Engineer: The target is an SRPBCC family protein from Mycoplasmatota: MNYQVELLIDAPFEKVATLYVDLNLMPIWEIGLKSIEHTEKHLFETNSKGIFHFEFGEHKMPMKVSVEKNDLPYQIIQIFEVPGAWNRCDNHFLDRGEQTLWQMDVTFKFENDMNLPLERFVEKTKASMTVFKTFAEKDQ

The starting nanobody, numbered sequentially rather than by an antibody scheme, is: QVQLQESGGGLVQAGGSLRLSCAASGNTKHLTSYGWYRQAPGKEREFVAAITRGNRTFYADSVKGRFTISRDNAKNTVYLQMNSLKPEDTAVYYCASASGNYWGQGTQVTVSS

Backbone model:
Amino acid sequence: MNYQVELLIDAPFEKVATLYVDLNLMPIWEIGLKSIEHTEKHLFETNSKGIFHFEFGEHKMPMKVSVEKNDLPYQIIQIFEVPGAWNRCDNHFLDRGEQTLWQMDVTFKFENDMNLPLERFVEKTKASMTVFKTFAEKDQ
Amino acid sequence: QVQLQESGGGLVQAGGSLRLSCAASGNTKHLTSYGWYRQAPGKEREFVAAITRGNRTFYADSVKGRFTISRDNAKNTVYLQMNSLKPEDTAVYYCASASGNYWGQGTQVTVSS
Repeated sequence: MNYQVELLIDAPFEKVATLYVDLNLMPIWEIGLKSIEHTEKHLFETNSKGIFHFEFGEHKMPMKVSVEKNDLPYQIIQIFEVPGAWNRCDNHFLDRGEQTLWQMDVTFKFENDMNLPLERFVEKTKASMTVFKTFAEKDQ
Repeated sequence: QVQLQESGGGLVQAGGSLRLSCAASGNTKHLTSYGWYRQAPGKEREFVAAITRGNRTFYADSVKGRFTISRDNAKNTVYLQMNSLKPEDTAVYYCASASGNYWGQGTQVTVSS
């Protein structure tokens, strides 16, 4: 499953890129994120790996996160893995002066092909991107 | 290129207070935030509080109203004021700079009942 989502952010692209990888501020816009575990290198460097520990009520969800490529402030490619699902997010931050065009190319691979509606994934991705947009547009 | 050193931990009675300090040295001008984290034995390291360059503050729900994060730009130091301490606040406390690139070695806080 492949799709692209884009969103305009009312902030300069260098600020957006810096906030995107600020681990101290990530729990503010990544809803449910409780802790981050590094395995080898500093998180967000190319080839770095870690685990994001999410909690939703009593439900705990460890998510493996890796960085395929860090070319910030222009691009970062991340891989997210949970049991039964693999997700690649290719993020581009395009300079629009005082604004940023954030383009995300998304690939999902599932162990079981469920024929789920593409539109549902697009809407969930856009909703998550909107939370970060709202956070990044505020004065820091 | 950034070094972080925590201090101010110790043993304190329940209901007491402690102030932790995190001294930053090296190339700190590019940092957008500082954070405090804690790790109790057998548990994952968890977020406690963060402060931005513009002095906006954020707290985990478990410490909101009891803990206050602040910074002194002249000293390159970040503080965590911990009031109304509870035994469940017992942990090693770590400070971290933006993007998780730099961590201190930690300071032990022990809250006795």

Analyst: Every structure and change in binding discussed here is computed, not measured.

Engineer: Is Ser99Asn with Asn101Val, both in CDR3, a gain or a loss for binding?

Analyst: Seemingly neither; the prediction is a wash. Val101 still rests against target His42 but loses asparagine's hydrogen bond to it, while position 99 only grazes the target either way. A new backbone hydrogen bond between binder Ala98 and target Leu23 may compensate. The starting design remains the incumbent.

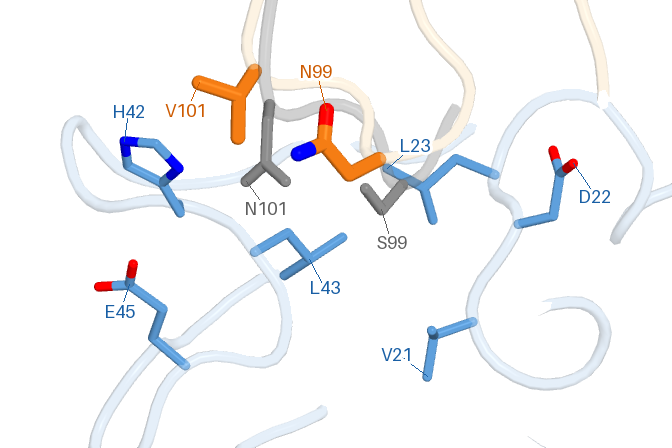
Ser99Asn and Asn101Val near target Leu23, His42 and Leu43, with old side chains gray, new ones orange and target residues blue. Dashes in these pictures mark polar contacts in a single prediction; the description keeps to bonds found in a majority of the models.

Engineer: Should I prioritize Ser33Gln, in CDR1, with Ser99Trp?

Analyst: No; predicted binding falls. Binder Ser33 hydrogen-bonds to target Asp22 and Asn24 and lies against Leu25, all in one loop. Larger side chains might crowd that loop, but this design has no reliable pose to inspect.

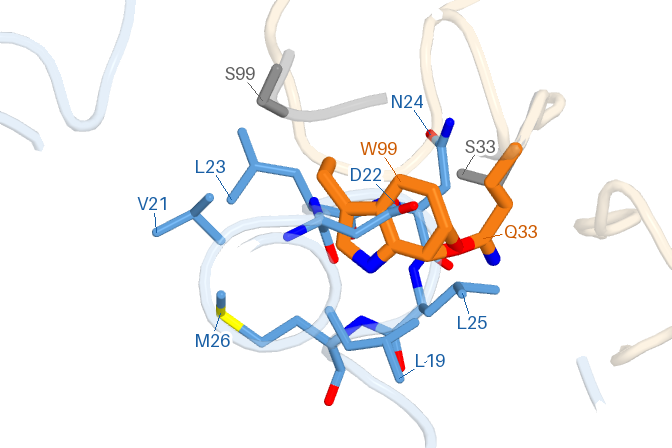
Ser33Gln and Ser99Trp laid onto the incumbent's pose, beside target Val21 through Met26.

Engineer: Assess whether Thr32His with Ser33Asn damages binding.

Analyst: It does; modelled binding suffers. Both original CDR1 residues hydrogen-bond to target Asp22, and small hydroxyl groups suit a carboxylate. The replacements may miss that geometry, though their placement is uncertain.

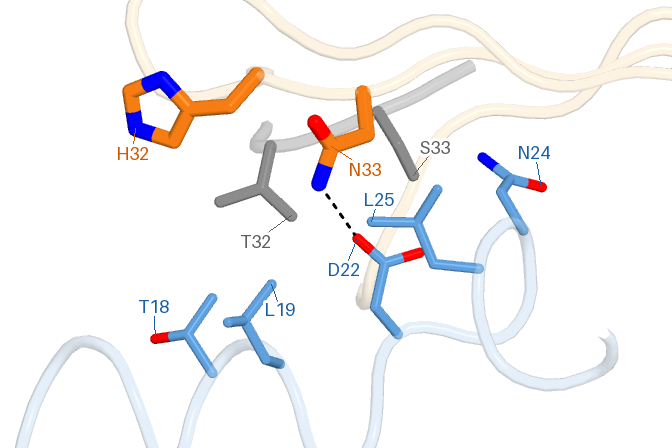
Thr32His and Ser33Asn near target Asp22, Asn24 and Leu25.

Engineer: What would you anticipate from Ser97Gln with Ser99Phe?

Analyst: A predicted decline. Binder Ser97 has a backbone hydrogen bond with target Asn24, and binder Ser99 skims the same loop. Added CDR3 bulk could disturb this approach, but no dependable pose shows how.

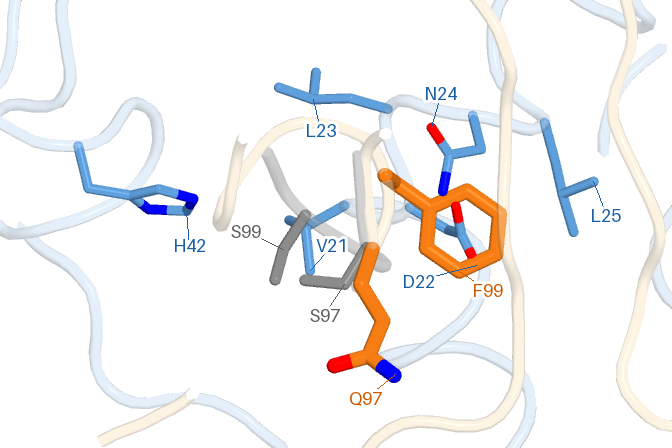
Ser97Gln and Ser99Phe overlaid on the incumbent's pose, near target Leu23, Asn24 and His42.

Engineer: Is Ser33Gly with Phe58Met a gain or a loss?

Analyst: A loss, by prediction. Glycine removes the hydroxyl facing target Asp22 and Asn24, while methionine replaces a CDR2 ring lying on hydrophobic target Leu25 and Ile28. Either could matter; the new contacts are unresolved.

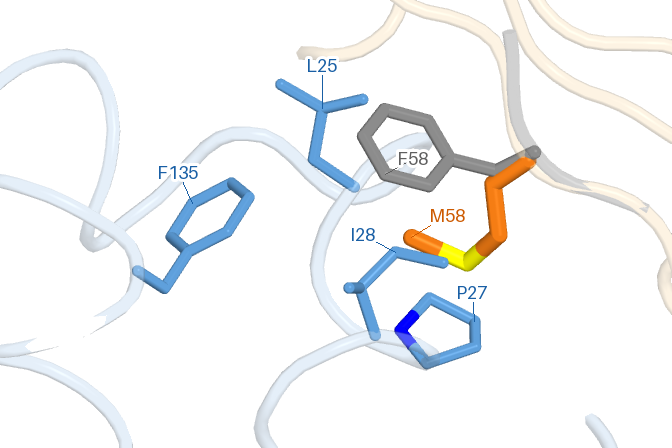
Phe58Met laid onto the incumbent's pose, beside target Leu25, Ile28 and Phe135.

Engineer: Should I prioritize Phe58Asp with Ser97Arg?

Analyst: No particular reason to; predicted binding is about unchanged, and the incumbent stays. The nanobody sits differently, however. Position 58 leaves target Leu25 and Ile28 for Leu94, Arg96 and Leu101, forming a salt bridge with that arginine. Position 97 loses its bond to target Asn24 and merely brushes Asp95. This says little about whether the original site tolerates these charges.

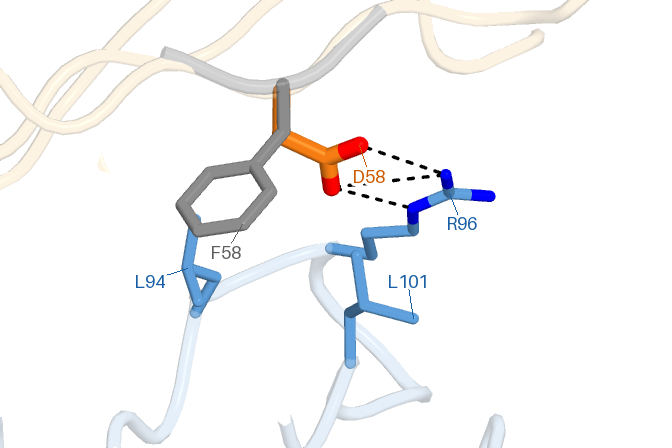
Phe58Asp near target Leu94, Arg96 and Leu101, with the old binder laid onto the new pose.

Engineer: Assess whether Ser33Val with Ser99Gly damages binding.

Analyst: It does; computed binding suffers, and no convincing pose emerges. Valine's side chain cannot reproduce serine's hydrogen bonds to target Asp22 and Asn24, and glycine may loosen CDR3.

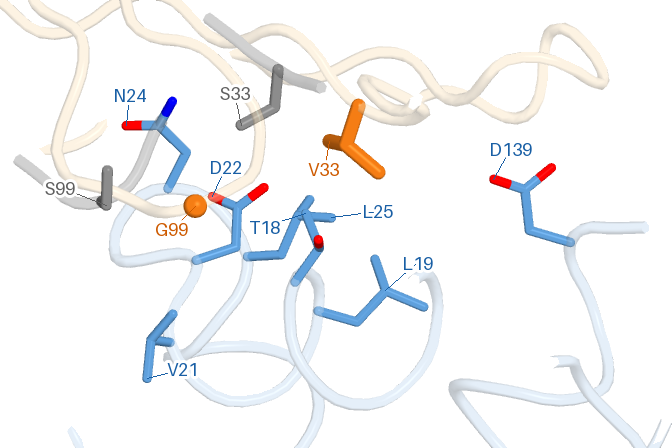
Ser33Val and Ser99Gly near target Val21, Asp22, Asn24 and Leu25.

Engineer: What would you anticipate from Thr32Tyr with Ala98Gly?

Analyst: A large predicted improvement, making this the incumbent. Position 32 trades its hydrogen bond to target Asp22 for packing against Thr18, Leu19 and Leu25, a largely nonpolar patch suited to a ring. In CDR3, Gly98 makes a backbone-to-backbone hydrogen bond with target Leu23, where alanine only skimmed the loop. Together these apparently outweigh two other lost hydrogen bonds involving backbone, from binder Ser33 to target Asn24 and binder Tyr37 to target Leu23. A like-charge approach between binder Glu44 and target Glu37 also disappears.

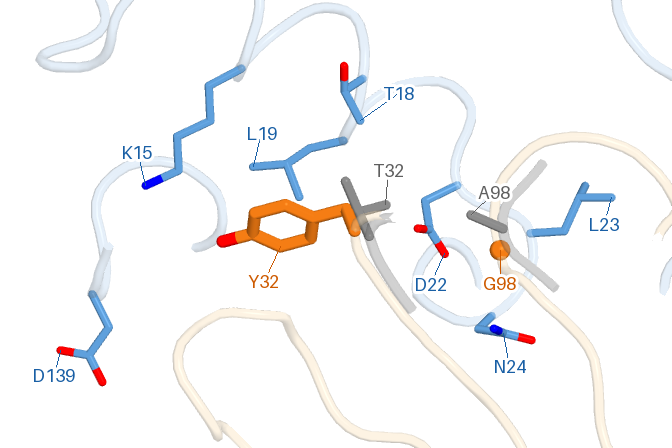
Thr32Tyr and Ala98Gly near target Thr18, Leu19, Asp22 and Leu23.

Engineer: On that incumbent, is Ser33Lys with Asn101Tyr a gain or a loss?

Analyst: A large predicted loss, with no trustworthy pose. Lysine may be too long for serine's place at target Asp22 and Asn24, and tyrosine replaces an amide bonded to target Lys41's backbone.

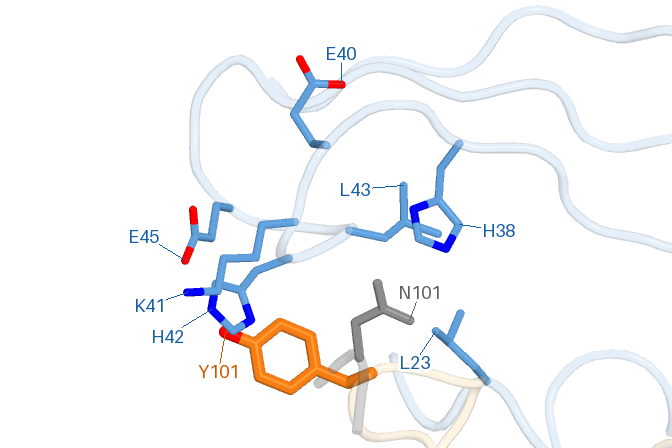
Asn101Tyr overlaid on the incumbent's pose, near target Lys41, His42 and Glu45.

Engineer: Should I prioritize Gly54Tyr with Phe58Val, both in CDR2?

Analyst: No; expected binding falls. Tyr54 reaches target Asp139 and Gln140, where glycine has no steady contact, and binder Ala50 and Asn101 gain contacts too. But Val58 keeps only target Ile28, and both it and binder Tyr32 lose target Leu25. Uncovering that leucine may outweigh the gains.

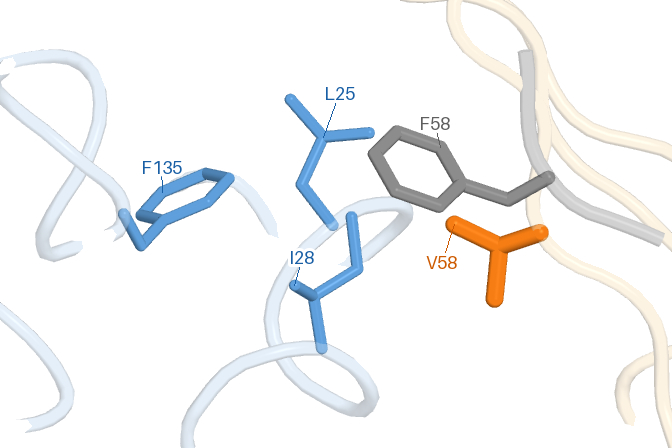
Phe58Val beside target Leu25, Ile28 and Phe135.

Engineer: Assess whether Ser33Thr with Asn101Arg damages binding.

Analyst: It does; predicted binding suffers badly. Threonine keeps a hydroxyl, but its methyl might crowd target Asp22 and Asn24, while arginine replaces the amide contacting target Lys41. With two substitutions and an uncertain pose, the cause is open.

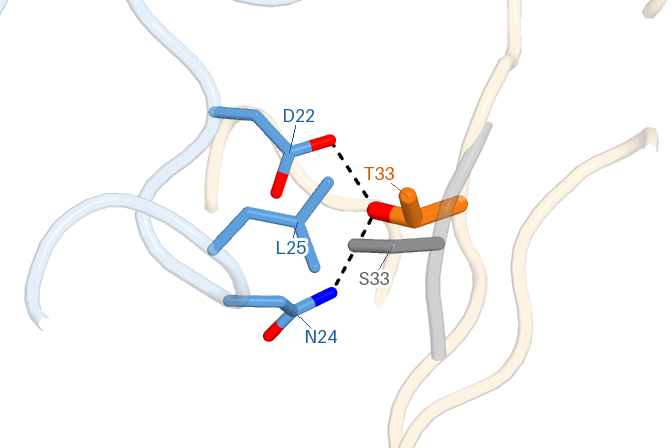
Ser33Thr beside target Asp22, Asn24 and Leu25.

Engineer: What would you anticipate from Gly54Tyr with Asn101Arg?

Analyst: A predicted improvement, and both join the incumbent. Position 101 moves from target Lys41 to lie against His42 and form a salt bridge with Glu45, a natural partner for a long, positive side chain. Tyr54 adds packing on target Asp139 and Gln140 that glycine lacks. Neither earns sole credit, but suspicion for the two preceding losses shifts toward Phe58Val and Ser33Thr.

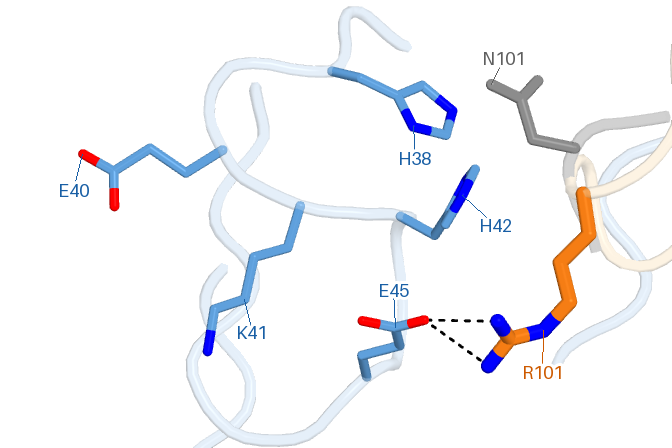
Asn101Arg near target Lys41, His42 and Glu45.

Engineer: Is Ser33Asp with Ser99Asn a gain or a loss?

Analyst: A large computed loss. Aspartate replaces a serine bonded to target Asp22, so repulsion is plausible, though no reliable pose confirms it. Ser99Asn seems less suspect, since it alters a marginal contact and appears in an earlier neutral pair.

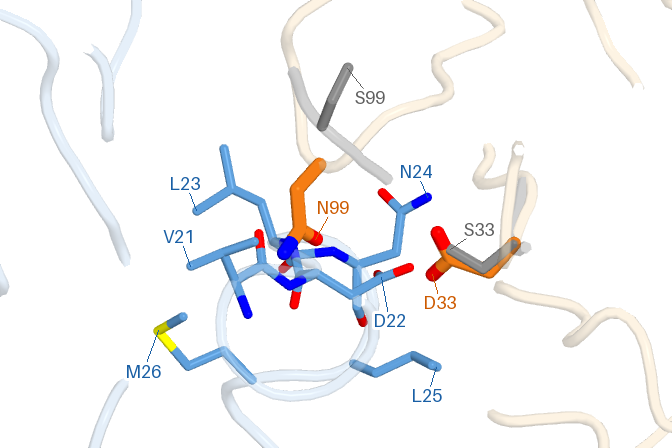
Ser33Asp and Ser99Asn laid onto the incumbent's pose, near target Asp22, Leu23 and Asn24.

Engineer: Should I prioritize Thr57Ala with Gly100Gln?

Analyst: Yes; predicted binding rises, and this becomes the incumbent. Where glycine in CDR3 hardly reaches the target, Gln100 is long enough to lie against target Leu23 and hydrogen-bond to His38. Binder Phe58 gains target Phe135, and binder Ala50 and Ser97 regain target Asn24. Position 57, in CDR2, has no steady contact before or after, so contacts don't explain any part it plays.

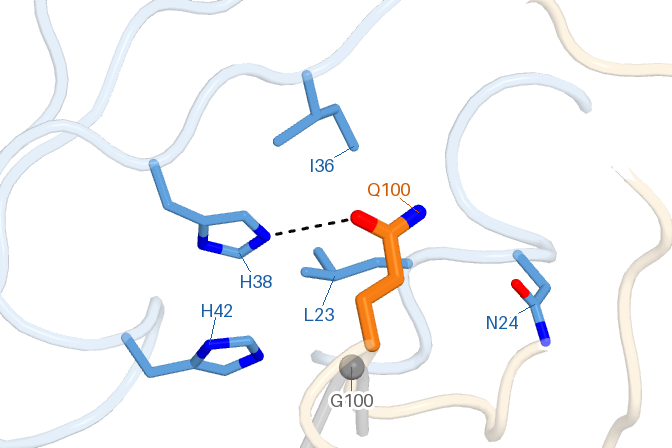
Gly100Gln near target Leu23, His38 and His42.

Engineer: Assess whether Ser33Thr with Arg56Ser damages binding.

Analyst: It does; modelled binding suffers greatly, and the pose is unresolved. Threonine may again disturb the bonds to target Asp22 and Asn24, while shortening Arg56 in CDR2 probably sacrifices packing against target Lys138 and Asp139.

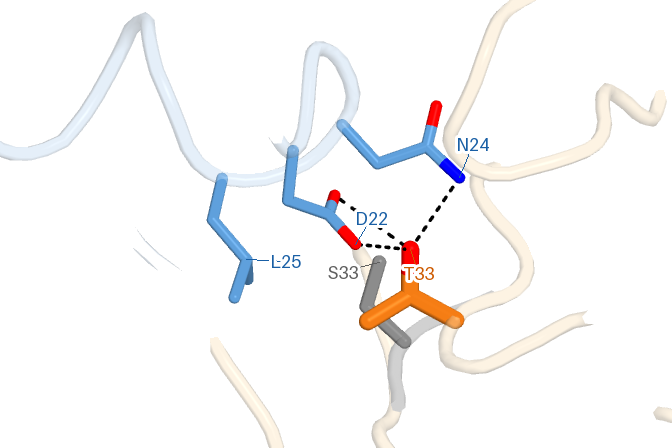
Ser33Thr near target Asp22, Asn24 and Leu25.

Engineer: Which design is best overall?

Analyst: The one carrying Thr32Tyr, Gly54Tyr, Thr57Ala, Ala98Gly, Gly100Gln and Asn101Arg. It has a confidently modelled interface and is predicted to bind far better than the start: QVQLQESGGGLVQAGGSLRLSCAASGNTKHLYSYGWYRQAPGKEREFVAAITRYNRAFYADSVKGRFTISRDNAKNTVYLQMNSLKPEDTAVYYCASGSQRYWGQGTQVTVSS

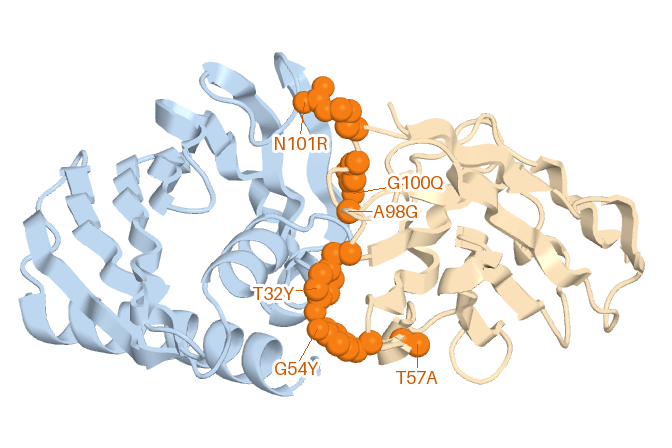
The final complex, with the target pale blue, the binder pale orange and side chains that differ from the start as orange spheres.

Engineer: What does this target want from a binder?

Analyst: The predictions favor a close fit around the target loop from Asp22 to Leu25, with the binder's small Ser33 supplying hydrogen bonds and Ala96, Ser97 and Gly98 bonding through backbone. They favor aromatic rings nearby: Tyr32 on target Thr18, Leu19 and Leu25; Phe58 on target Leu25, Ile28 and Phe135; and Tyr54 on target Asp139 and Gln140. Long polar side chains suit CDR3, with Gln100 reaching target His38 and Arg101 pairing with target Glu45.

They argue against shrinking binder Phe58, placing large rings at 99 and, above all, replacing Ser33, since every design that replaces it fares worse. Because the substitutions come in pairs, each single-position preference remains an inference.